Engineer: The target is an MD-2-related lipid-recognition domain-containing protein from Sophophora: MFAWCWFSLLVGSLMQNMGYFIEMKDILCEANPDYFKDFCCRIRQPKNRSLEASVNIVQVITNGFTGSLRVSIPNPKKVMTQIFEITFDVCKVLREGKRRMLIDLLVNTLARSSSSKNFKCPFPKGKFVSNNITVTDLPPMLTESDFLVHLDFFIPRVAIAMNITLNGHLFDVSKERARKRKFL

The starting design is a 94-residue minibinder: PSRKEKRRLKRKLRKLKKVVRKVIADLRKKPGTPAVELAERQMQFAEFLIDQLIADEDVTEKTLQTLKKFLLMLLRNNGMNPKYVKEVEKIFAD

Computed backbone of the complex, before any changes:
């Protein structure tokens, strides 16, 4: 393998990280006080490209854990329209560990960012902290848009556990660079 | 949802994928204008979502109805041949 092939592979790897990025605008996090205390979510400054979250689980979560993901984008009339909805079993996703599905990517990103070794079902009592929740491995066919995400968690047949609302904007790196060059 | 219902839902997803692939094929025959490129990217994203849902065991009728609505929005907003709107609606009429 020629030396310029090694340099080209390194440059290609850096270019691959330039597909898209998300800037997050607002986050709202709510949790059921029977199960959670001190639920805190914040968008990390100054880049607004990642989240940190923490929560104290005060009752063991033994009856499963279900998630619901809803994604909305504006239609041509600028009205937020739901484009994607799925309900999933968090505990099944964590056990199986598949990495090629969107839900597996979401759940495993939360697990990897967590400081707790006990990010698995059943969730024990204690503090859970995730310092750097970021979106990576986005598919290459996305279009720049505002977005609204609702992520809700439930203890099946027992209670609402958590509700998270996040809005932001998806940028195309190449288009954003072109815009900046045009105005310099 | 039962195993039978899950199979029915996934059959609908496979039919939707075929429609999306026909639309992509038509778009690729057109001159590569920014509008055509945007339409193709949106249809590729729809195909990606369908593939994720086919592989997913937690798909429900609500999931499919949301996808139907999104796909119809894409077809109409990009001015695709009305036959594709009818093909999508037919899949859900059965």
């Amino acid at each position: 393998m020629f030396a310029w092939c090694w340099f080209s592979l390194l440059v290609g790897s850096l270019m691959q990280n330039m597909g898209y990025f998300i800037e997050m605008k607002d986050i709202l996090c709510e949790a059921n006080p029977d199960y959670f205390k001190d639920f805190c979510c914040r968008i990390r400054q100054p880049k607004n490209r990642s989240l940190e979250a923490s929560v104290n689980i005060v009752q063991v979560i033994t009856n499963g854990f279900t998630g619901s993901l809803r994604v909305s984008i504006p239609n041509p009339k600028k009205v937020m329209t739901q484009i994607f909805e799925i309900t999933f079993d968090v505990c099944k996703v964590l056990r199986e560990g598949k990495r090629r599905m969107l839900i597996d990517l979401l759940v495993n990103t939360l697990a990897r960012s967590s400081s707790s070794k006990n990010f698995k079902c059943p969730f024990p009592k204690g503090k859970f902290v995730s310092n750097n929740i970021t979106v990576t491995d986005l598919p290459p066919m996305l279009t720049e848009s505002d977005f609204l995400v609702h992520l809700d968690f439930f203890i099946p047949r027992v209670a609402i556990a958590m509700n998270i609302t996040l809005n932001g904007h998806l940028f195309d790196v190449s288009k954003e660079r072109a815009r900046k060059r045009k105005f310099l | 949802p039962s195993r039978k219902e899950k199979r029915r839902l996934k059959r609908k997803l496979r039919k939707l994928k075929k429609v999306v692939r026909k639309v992509i094929a038509d778009l690729r025959k057109k001159p590569g204008t920014p509008a055509v490129e945007l339409a193709e990217r949106q249809m590729q994203f729809a195909e990606f979502l369908i593939d994720q849902l086919i592989a997913d065991e937690d798909v429900t009728e609500k999931t499919l109805q949301t996808l139907k609505k999104f796909l119809l929005m894409l077809l109409r907003n990009n001015g695709m041949n009305p036959k594709y709107v009818k093909e999508v609606e037919k899949i859900f009429a059965d």

Where do they meet?

Analyst: Every structure and outcome here is computed, and none comes from a binding measurement. Binder helix 2 lays Phe45 and Phe48 against a target loop around Met141, while Leu49 and Leu53 cover Phe84 on a target strand. Binder Arg41 hydrogen-bonds to the target's Tyr20 and Leu142 backbone and forms a salt bridge with its Asp172. Helix 3 follows the target strand from Gln82 to Glu85, and the loop between these helices reaches target Ile86, Phe88 and Lys92.

Engineer: The first binder mutant combines Leu38Phe, Phe45Gln and Lys62Asn. How does it fare?

Analyst: It is predicted to destabilize the complex greatly. Originally, Leu38 touches target Thr143, Phe45 covers target Met141 and Leu142, and Lys62 rests on target Glu85. The mutant cannot be placed reliably. Polar glutamine probably suits the hydrophobic loop poorly, but the swaps are not separated here.

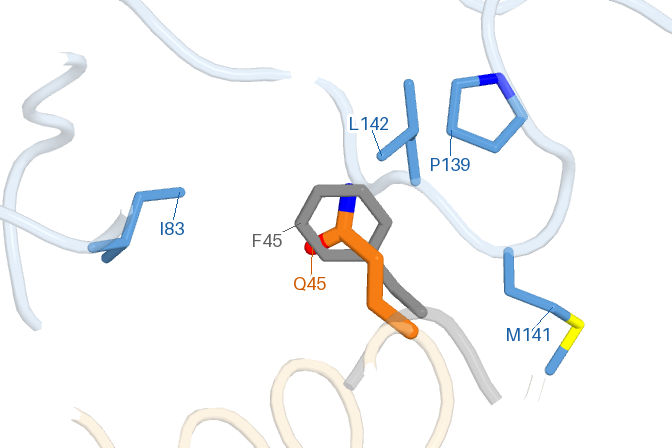
Phe45Gln, with the old side chain gray, the new one orange, and target Ile83, Pro139, Met141 and Leu142 blue. In every panel, a dashed line is a polar contact in that particular model; the text counts only contacts that most of the models share.

Engineer: What about Phe45Met alone?

Analyst: That is far inferior to the start by the score. Methionine still reaches target Met141 and Leu142, so the contacts alone do not explain it. A flexible chain may fill this spot less well than a broad, rigid ring.

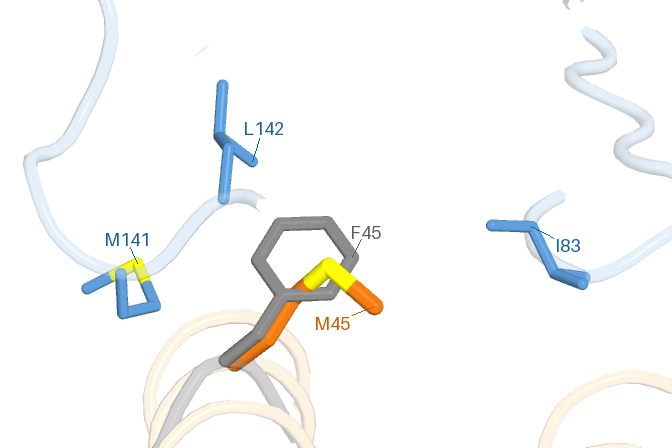
Phe45Met beside target Ile83, Met141 and Leu142.

Engineer: And Arg41Leu, a turn earlier on helix 2?

Analyst: It is predicted to be strongly deleterious. No dependable binding arrangement emerges. Leucine's side chain can supply neither arginine's hydrogen bonds nor its salt bridge to target Asp172, which plausibly accounts for the loss.

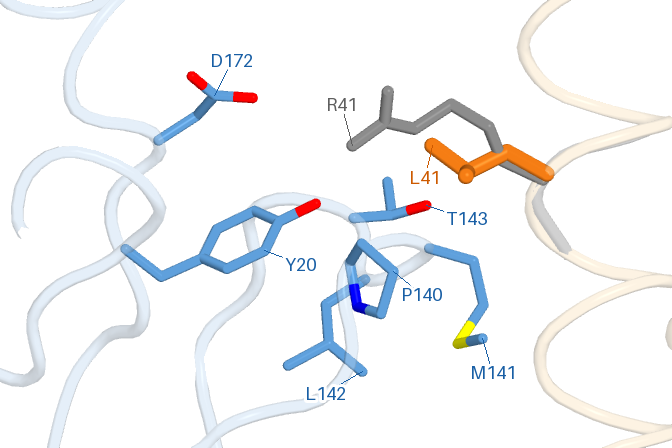
Arg41Leu overlaid on the earlier pose, near target Tyr20, Leu142 and Asp172.

Engineer: On helix 3, what does Thr66Phe do?

Analyst: A large destabilization is predicted. Threonine fits against the target strand from Gln82 to Glu85 and hydrogen-bonds to Gln82. With phenylalanine the binder's position becomes uncertain, perhaps because the ring is too bulky for such a close approach.

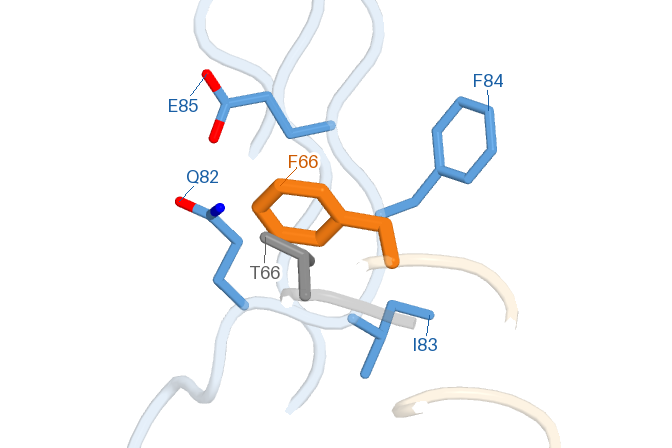
Thr66Phe against target Gln82, Ile83, Phe84 and Glu85.

Engineer: How does Phe45Glu compare with the start?

Analyst: By the score it is far inferior, so the start remains the best design so far. The mutant has no trustworthy pose. Replacing the ring on target Met141 and Leu142 with a carboxylate would bury a charge against nonpolar atoms, which is usually costly.

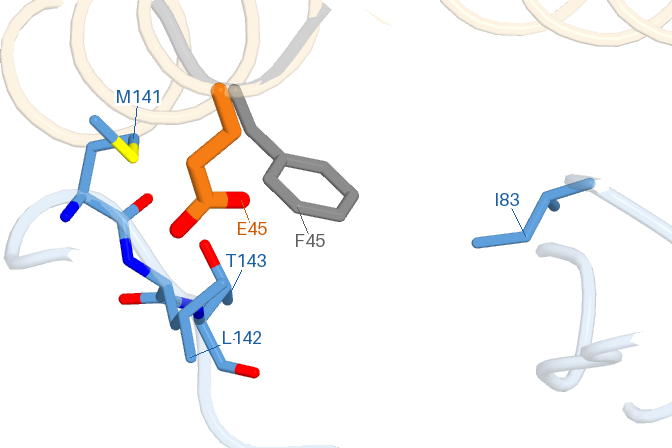
Phe45Glu overlaid on the earlier pose, near target Ile83, Met141 and Leu142.

Engineer: What happens with Leu67Ile on helix 3?

Analyst: It is predicted to stabilize the complex and becomes the best design so far. Leucine has no lasting target contact, while isoleucine just grazes target Ile83. Binder Phe45 now also reaches that residue, and binder Lys62 gains a salt bridge with target Glu85. The differently branched side chain may adjust how the helices sit.

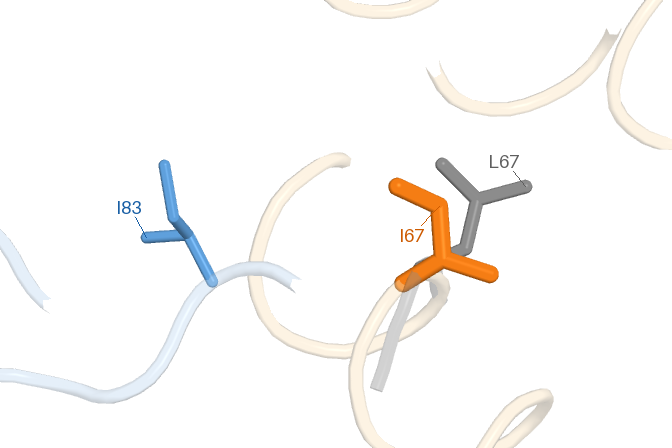
Leu67Ile near target Ile83.

Engineer: With Ile67 in place, what about Lys69Asn?

Analyst: The swap is predicted to be roughly neutral and is not kept. Neither side chain at this helix 3 position consistently touches the target.

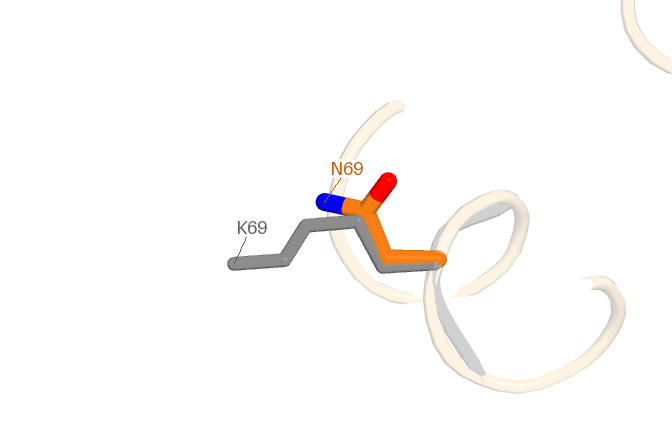
Lys69Asn, with no target residue close enough to be drawn.

Engineer: Where helix 2 runs into the loop, how do Leu53Phe, Asp56Pro and Glu57Asp do together?

Analyst: They are predicted to be highly deleterious. Phe53 retains leucine's contacts with target Phe84 and Ile86, but position 56 moves from target Ile86 to Met101, and the shorter Asp57 loses the salt bridge to target Lys92. Binder Gln52 also stops nestling against target Leu102. No single swap can be blamed.

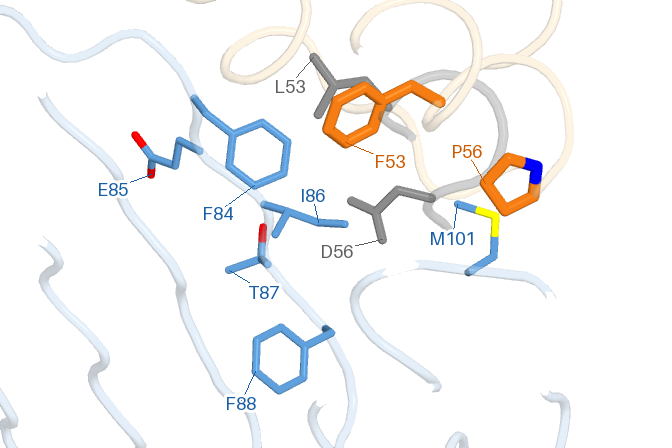
Leu53Phe and Asp56Pro near target Phe84, Ile86 and Met101.

Engineer: And Asp56Leu in the loop, with Thr63Ala and Asn77Ser on helix 3?

Analyst: This mutant is superior by the score, and all three swaps carry forward. Leu56 keeps the contact with target Ile86 and adds Met101. Ala63 skims target Glu85, as threonine does in the preceding design. Ser77 touches target Pro76 more lightly than asparagine, while binder Met73 gains contact with that proline. Which swap helps is unclear from this mutant.

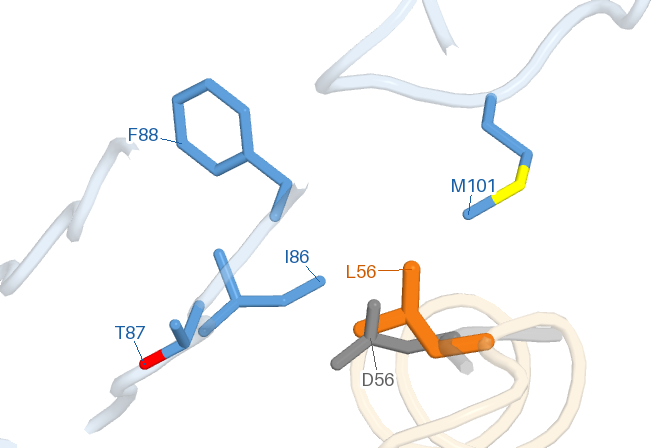
Asp56Leu among target Ile86, Thr87, Phe88 and Met101.

Engineer: What does Leu53Lys do to that design?

Analyst: It is predicted to destabilize the complex severely. Lysine keeps target Phe84 and hydrogen-bonds to the target's Glu85 backbone, but loses Ile86. Binder Gln52 and Thr66 also lose packing against target Leu102 and Phe84, respectively. The hydrogen bond apparently cannot repay putting a charge on this hydrophobic patch.

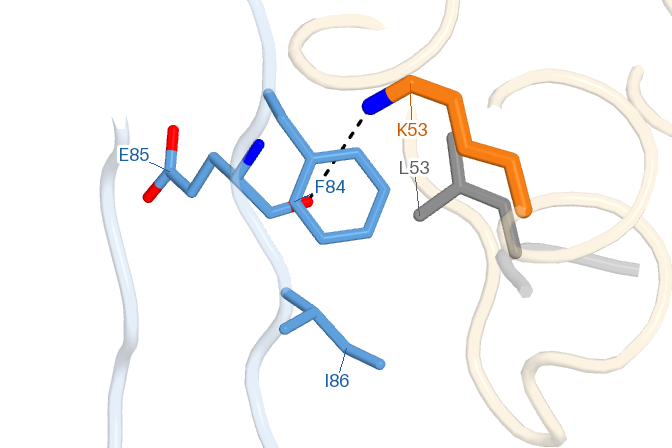
Leu53Lys beside target Phe84, Glu85 and Ile86.

Engineer: What about Leu56Asp, which restores the starting loop residue?

Analyst: That is predicted to be beneficial, giving a new best design so far. Aspartate keeps target Ile86 and gives up Met101, while binder Asp58 gains contact with target Thr87 and Phe88. The loop may sit better, even though binder Glu57 now approaches the like-charged target Glu96. The earlier gain therefore appears to come from Thr63Ala, Asn77Ser or both.

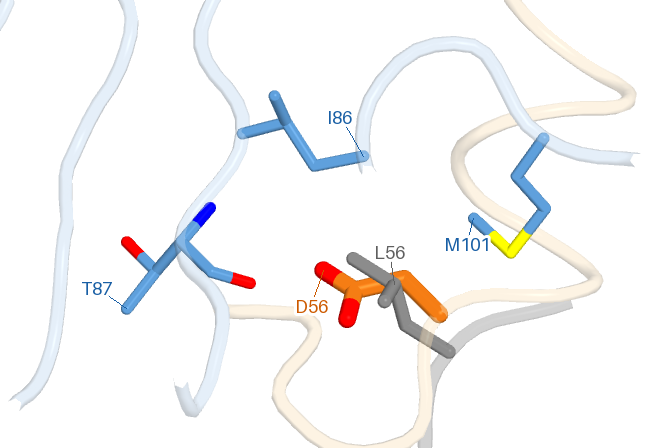
Leu56Asp near target Ile86, Thr87 and Met101.

Engineer: Back on helix 2, how is Phe48Leu?

Analyst: It is much inferior by the score. Phenylalanine spans target Pro139 and Met141, whereas leucine reaches only Pro139. Binder Phe45 loses target Ile83, and binder Gln52 shifts its packing from target Leu102 to Ile86. The smaller side chain seems unable to cover this loop.

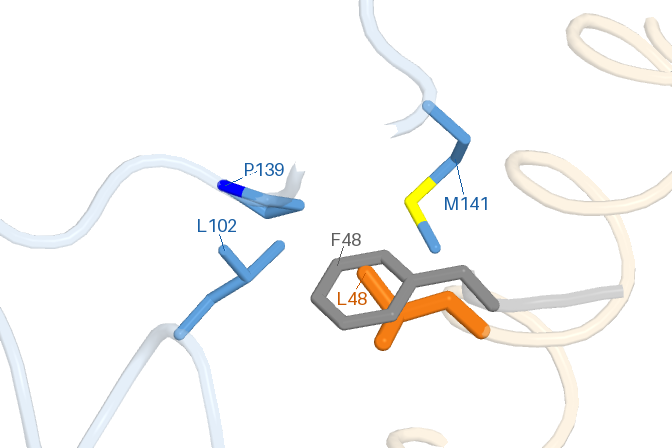
Phe48Leu with target Leu102, Pro139 and Met141.

Engineer: What comes of combining Arg41Tyr, Thr66Met and Phe70Met?

Analyst: The prediction is strongly deleterious. In the best design so far, Arg41 hydrogen-bonds to the target's Leu142 backbone, Thr66 lies along target Gln82 to Phe84, and Phe70 leans on target Ile83. The mutant finds no convincing placement, and any of the swaps could contribute.

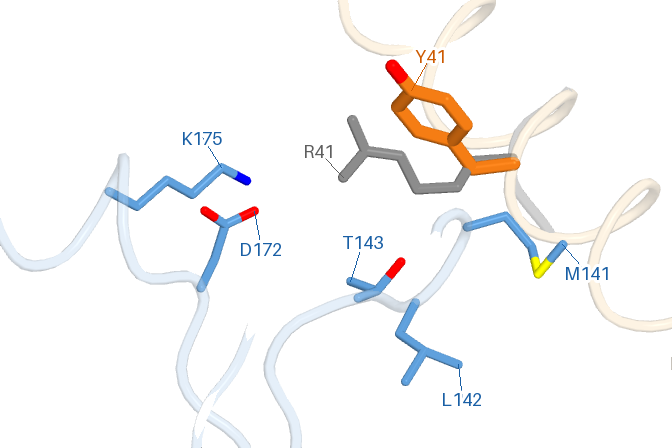
Arg41Tyr overlaid on the earlier pose, near target Met141, Leu142 and Asp172.

Engineer: And Leu53His?

Analyst: It is predicted to destabilize the complex. Histidine holds target Phe84 but loses Ile86, and binder Asp58 loses target Thr87, Phe88 and its hydrogen bond to the Asp89 backbone. As with lysine, a more polar side chain seems a poor match here.

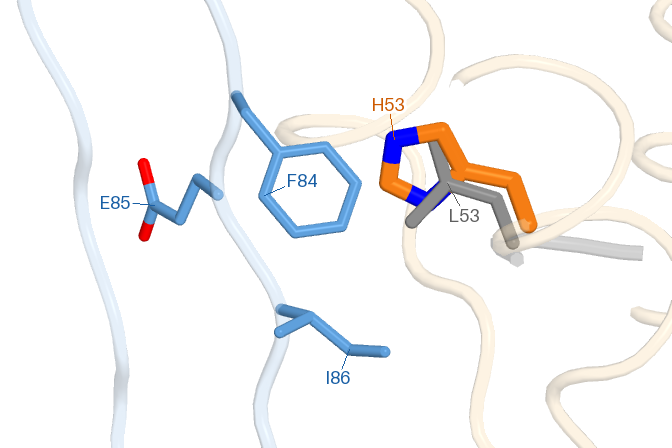
Leu53His beside target Phe84, Glu85 and Ile86.

Engineer: How does Arg41Lys fare?

Analyst: It is about level by the score, so arginine stays. Lysine preserves the hydrogen bond to the target's Leu142 backbone and also lies against its Met141. Set beside the leucine mutant, this suggests that a long, positively charged hydrogen-bond donor is what matters.

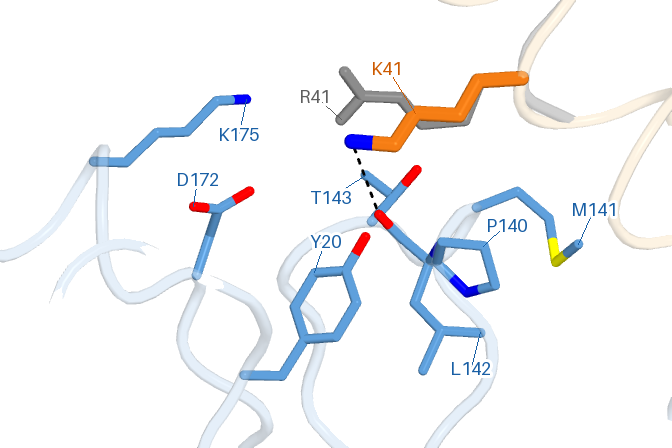
Arg41Lys near target Tyr20, Met141, Leu142 and Asp172.

Engineer: In the loop, what about Asp58Glu?

Analyst: An essentially neutral effect is predicted, and aspartate is retained. Glutamate still contacts target Thr87 and Phe88, but loses the backbone hydrogen bond to target Asp89 and brings its charge near that acid. Why this costs so little is not evident from the contacts.

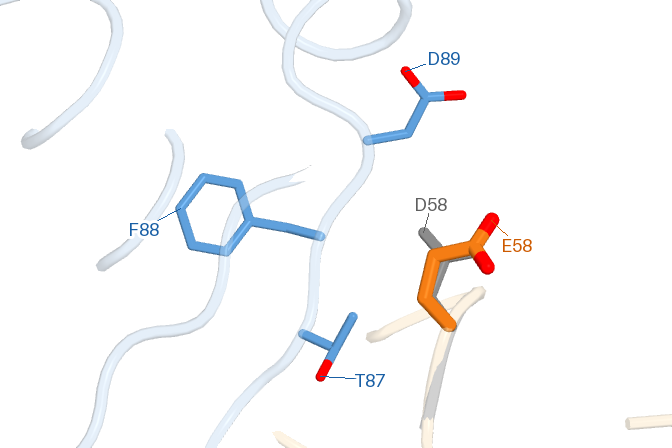
Asp58Glu alongside target Thr87, Phe88 and Asp89.

Engineer: What do Arg41Phe, Ala55Ile and Lys62Tyr do together?

Analyst: They are predicted to destabilize the complex greatly. How the mutant docks is unresolved. Phenylalanine cannot make arginine's hydrogen bond to target Leu142, isoleucine adds bulk where alanine meets target Met101, and tyrosine removes the charge paired with target Glu85. Each is a plausible cause.

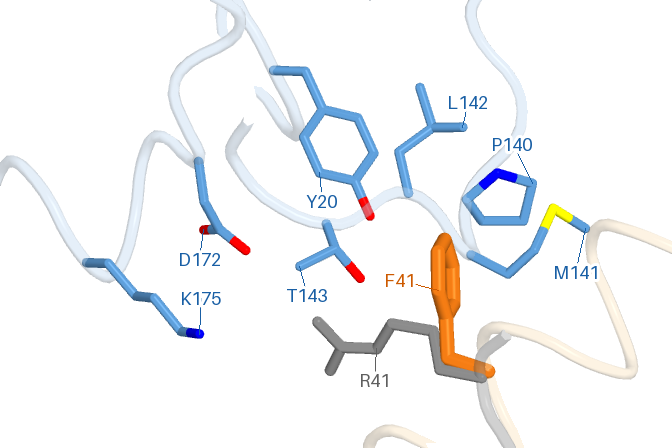
Arg41Phe overlaid on the earlier pose, near target Tyr20, Leu142 and Asp172.

Engineer: And Leu49Pro with Ala55Leu and Lys62Arg?

Analyst: That mutant is far inferior by the score. The original residues contact target Phe84, Met101 and Glu85, respectively, and no reliable complex emerges after the swaps. Arginine keeps the charge, whereas proline probably disrupts helix 2, though its effect is not isolated.

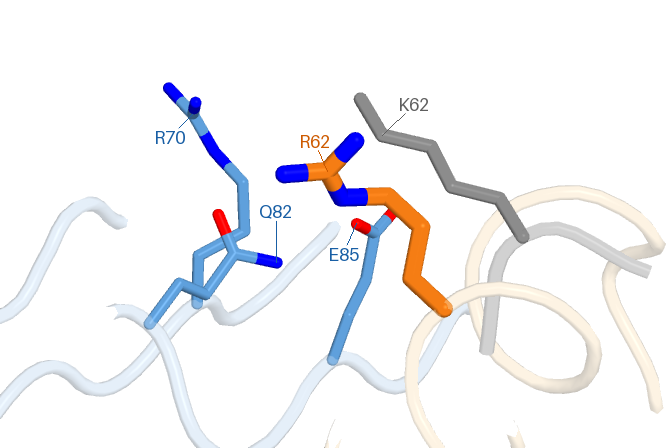
Lys62Arg overlaid on the earlier pose, near target Arg70, Gln82 and Glu85.

Engineer: Which design is best overall?

Analyst: The one carrying Thr63Ala, Leu67Ile and Asn77Ser, which is far superior to the start by the score and has a confidently predicted interface: PSRKEKRRLKRKLRKLKKVVRKVIADLRKKPGTPAVELAERQMQFAEFLIDQLIADEDVTEKALQTIKKFLLMLLRSNGMNPKYVKEVEKIFAD

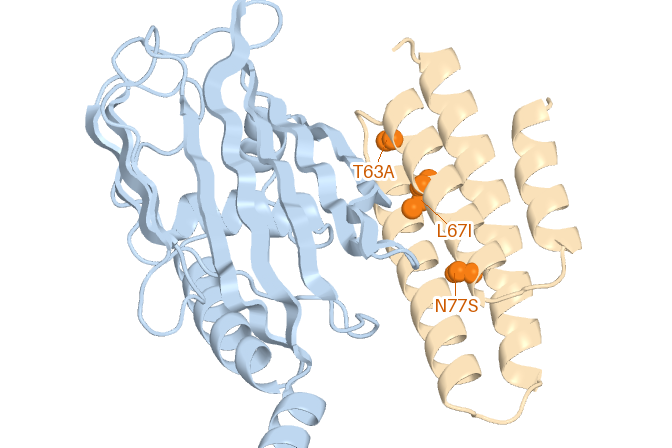
The final complex, with the target pale blue, the binder pale orange and the side chains that differ from the start as orange spheres.

Engineer: So what does this target want from a binder?

Analyst: The predictions favor a closely fitted hydrophobic face on helix 2. That means phenylalanines at binder positions 45 and 48 against the target loop around Met141, and leucine at 53 across target Phe84 and Ile86, with binder Leu49 alongside. Position 41 favors arginine or lysine, donating a hydrogen bond to the target's Leu142 backbone.

On helix 3, compact Thr66 suits the target strand, and isoleucine is preferred to leucine at 67. Ala63 and Ser77 are supported only as a pair. In the binder loop, aspartate is favored over leucine at 56, and either acid serves at 58. The best design also pairs binder Glu57 and Lys62 with target Lys92 and Glu85, although no mutant isolates those salt bridges.

The predictions argue against polar or charged side chains at 45 and 53, nonaromatic replacements at 45 and 48, a hydrophobic residue at 41, and a bulky ring at 66.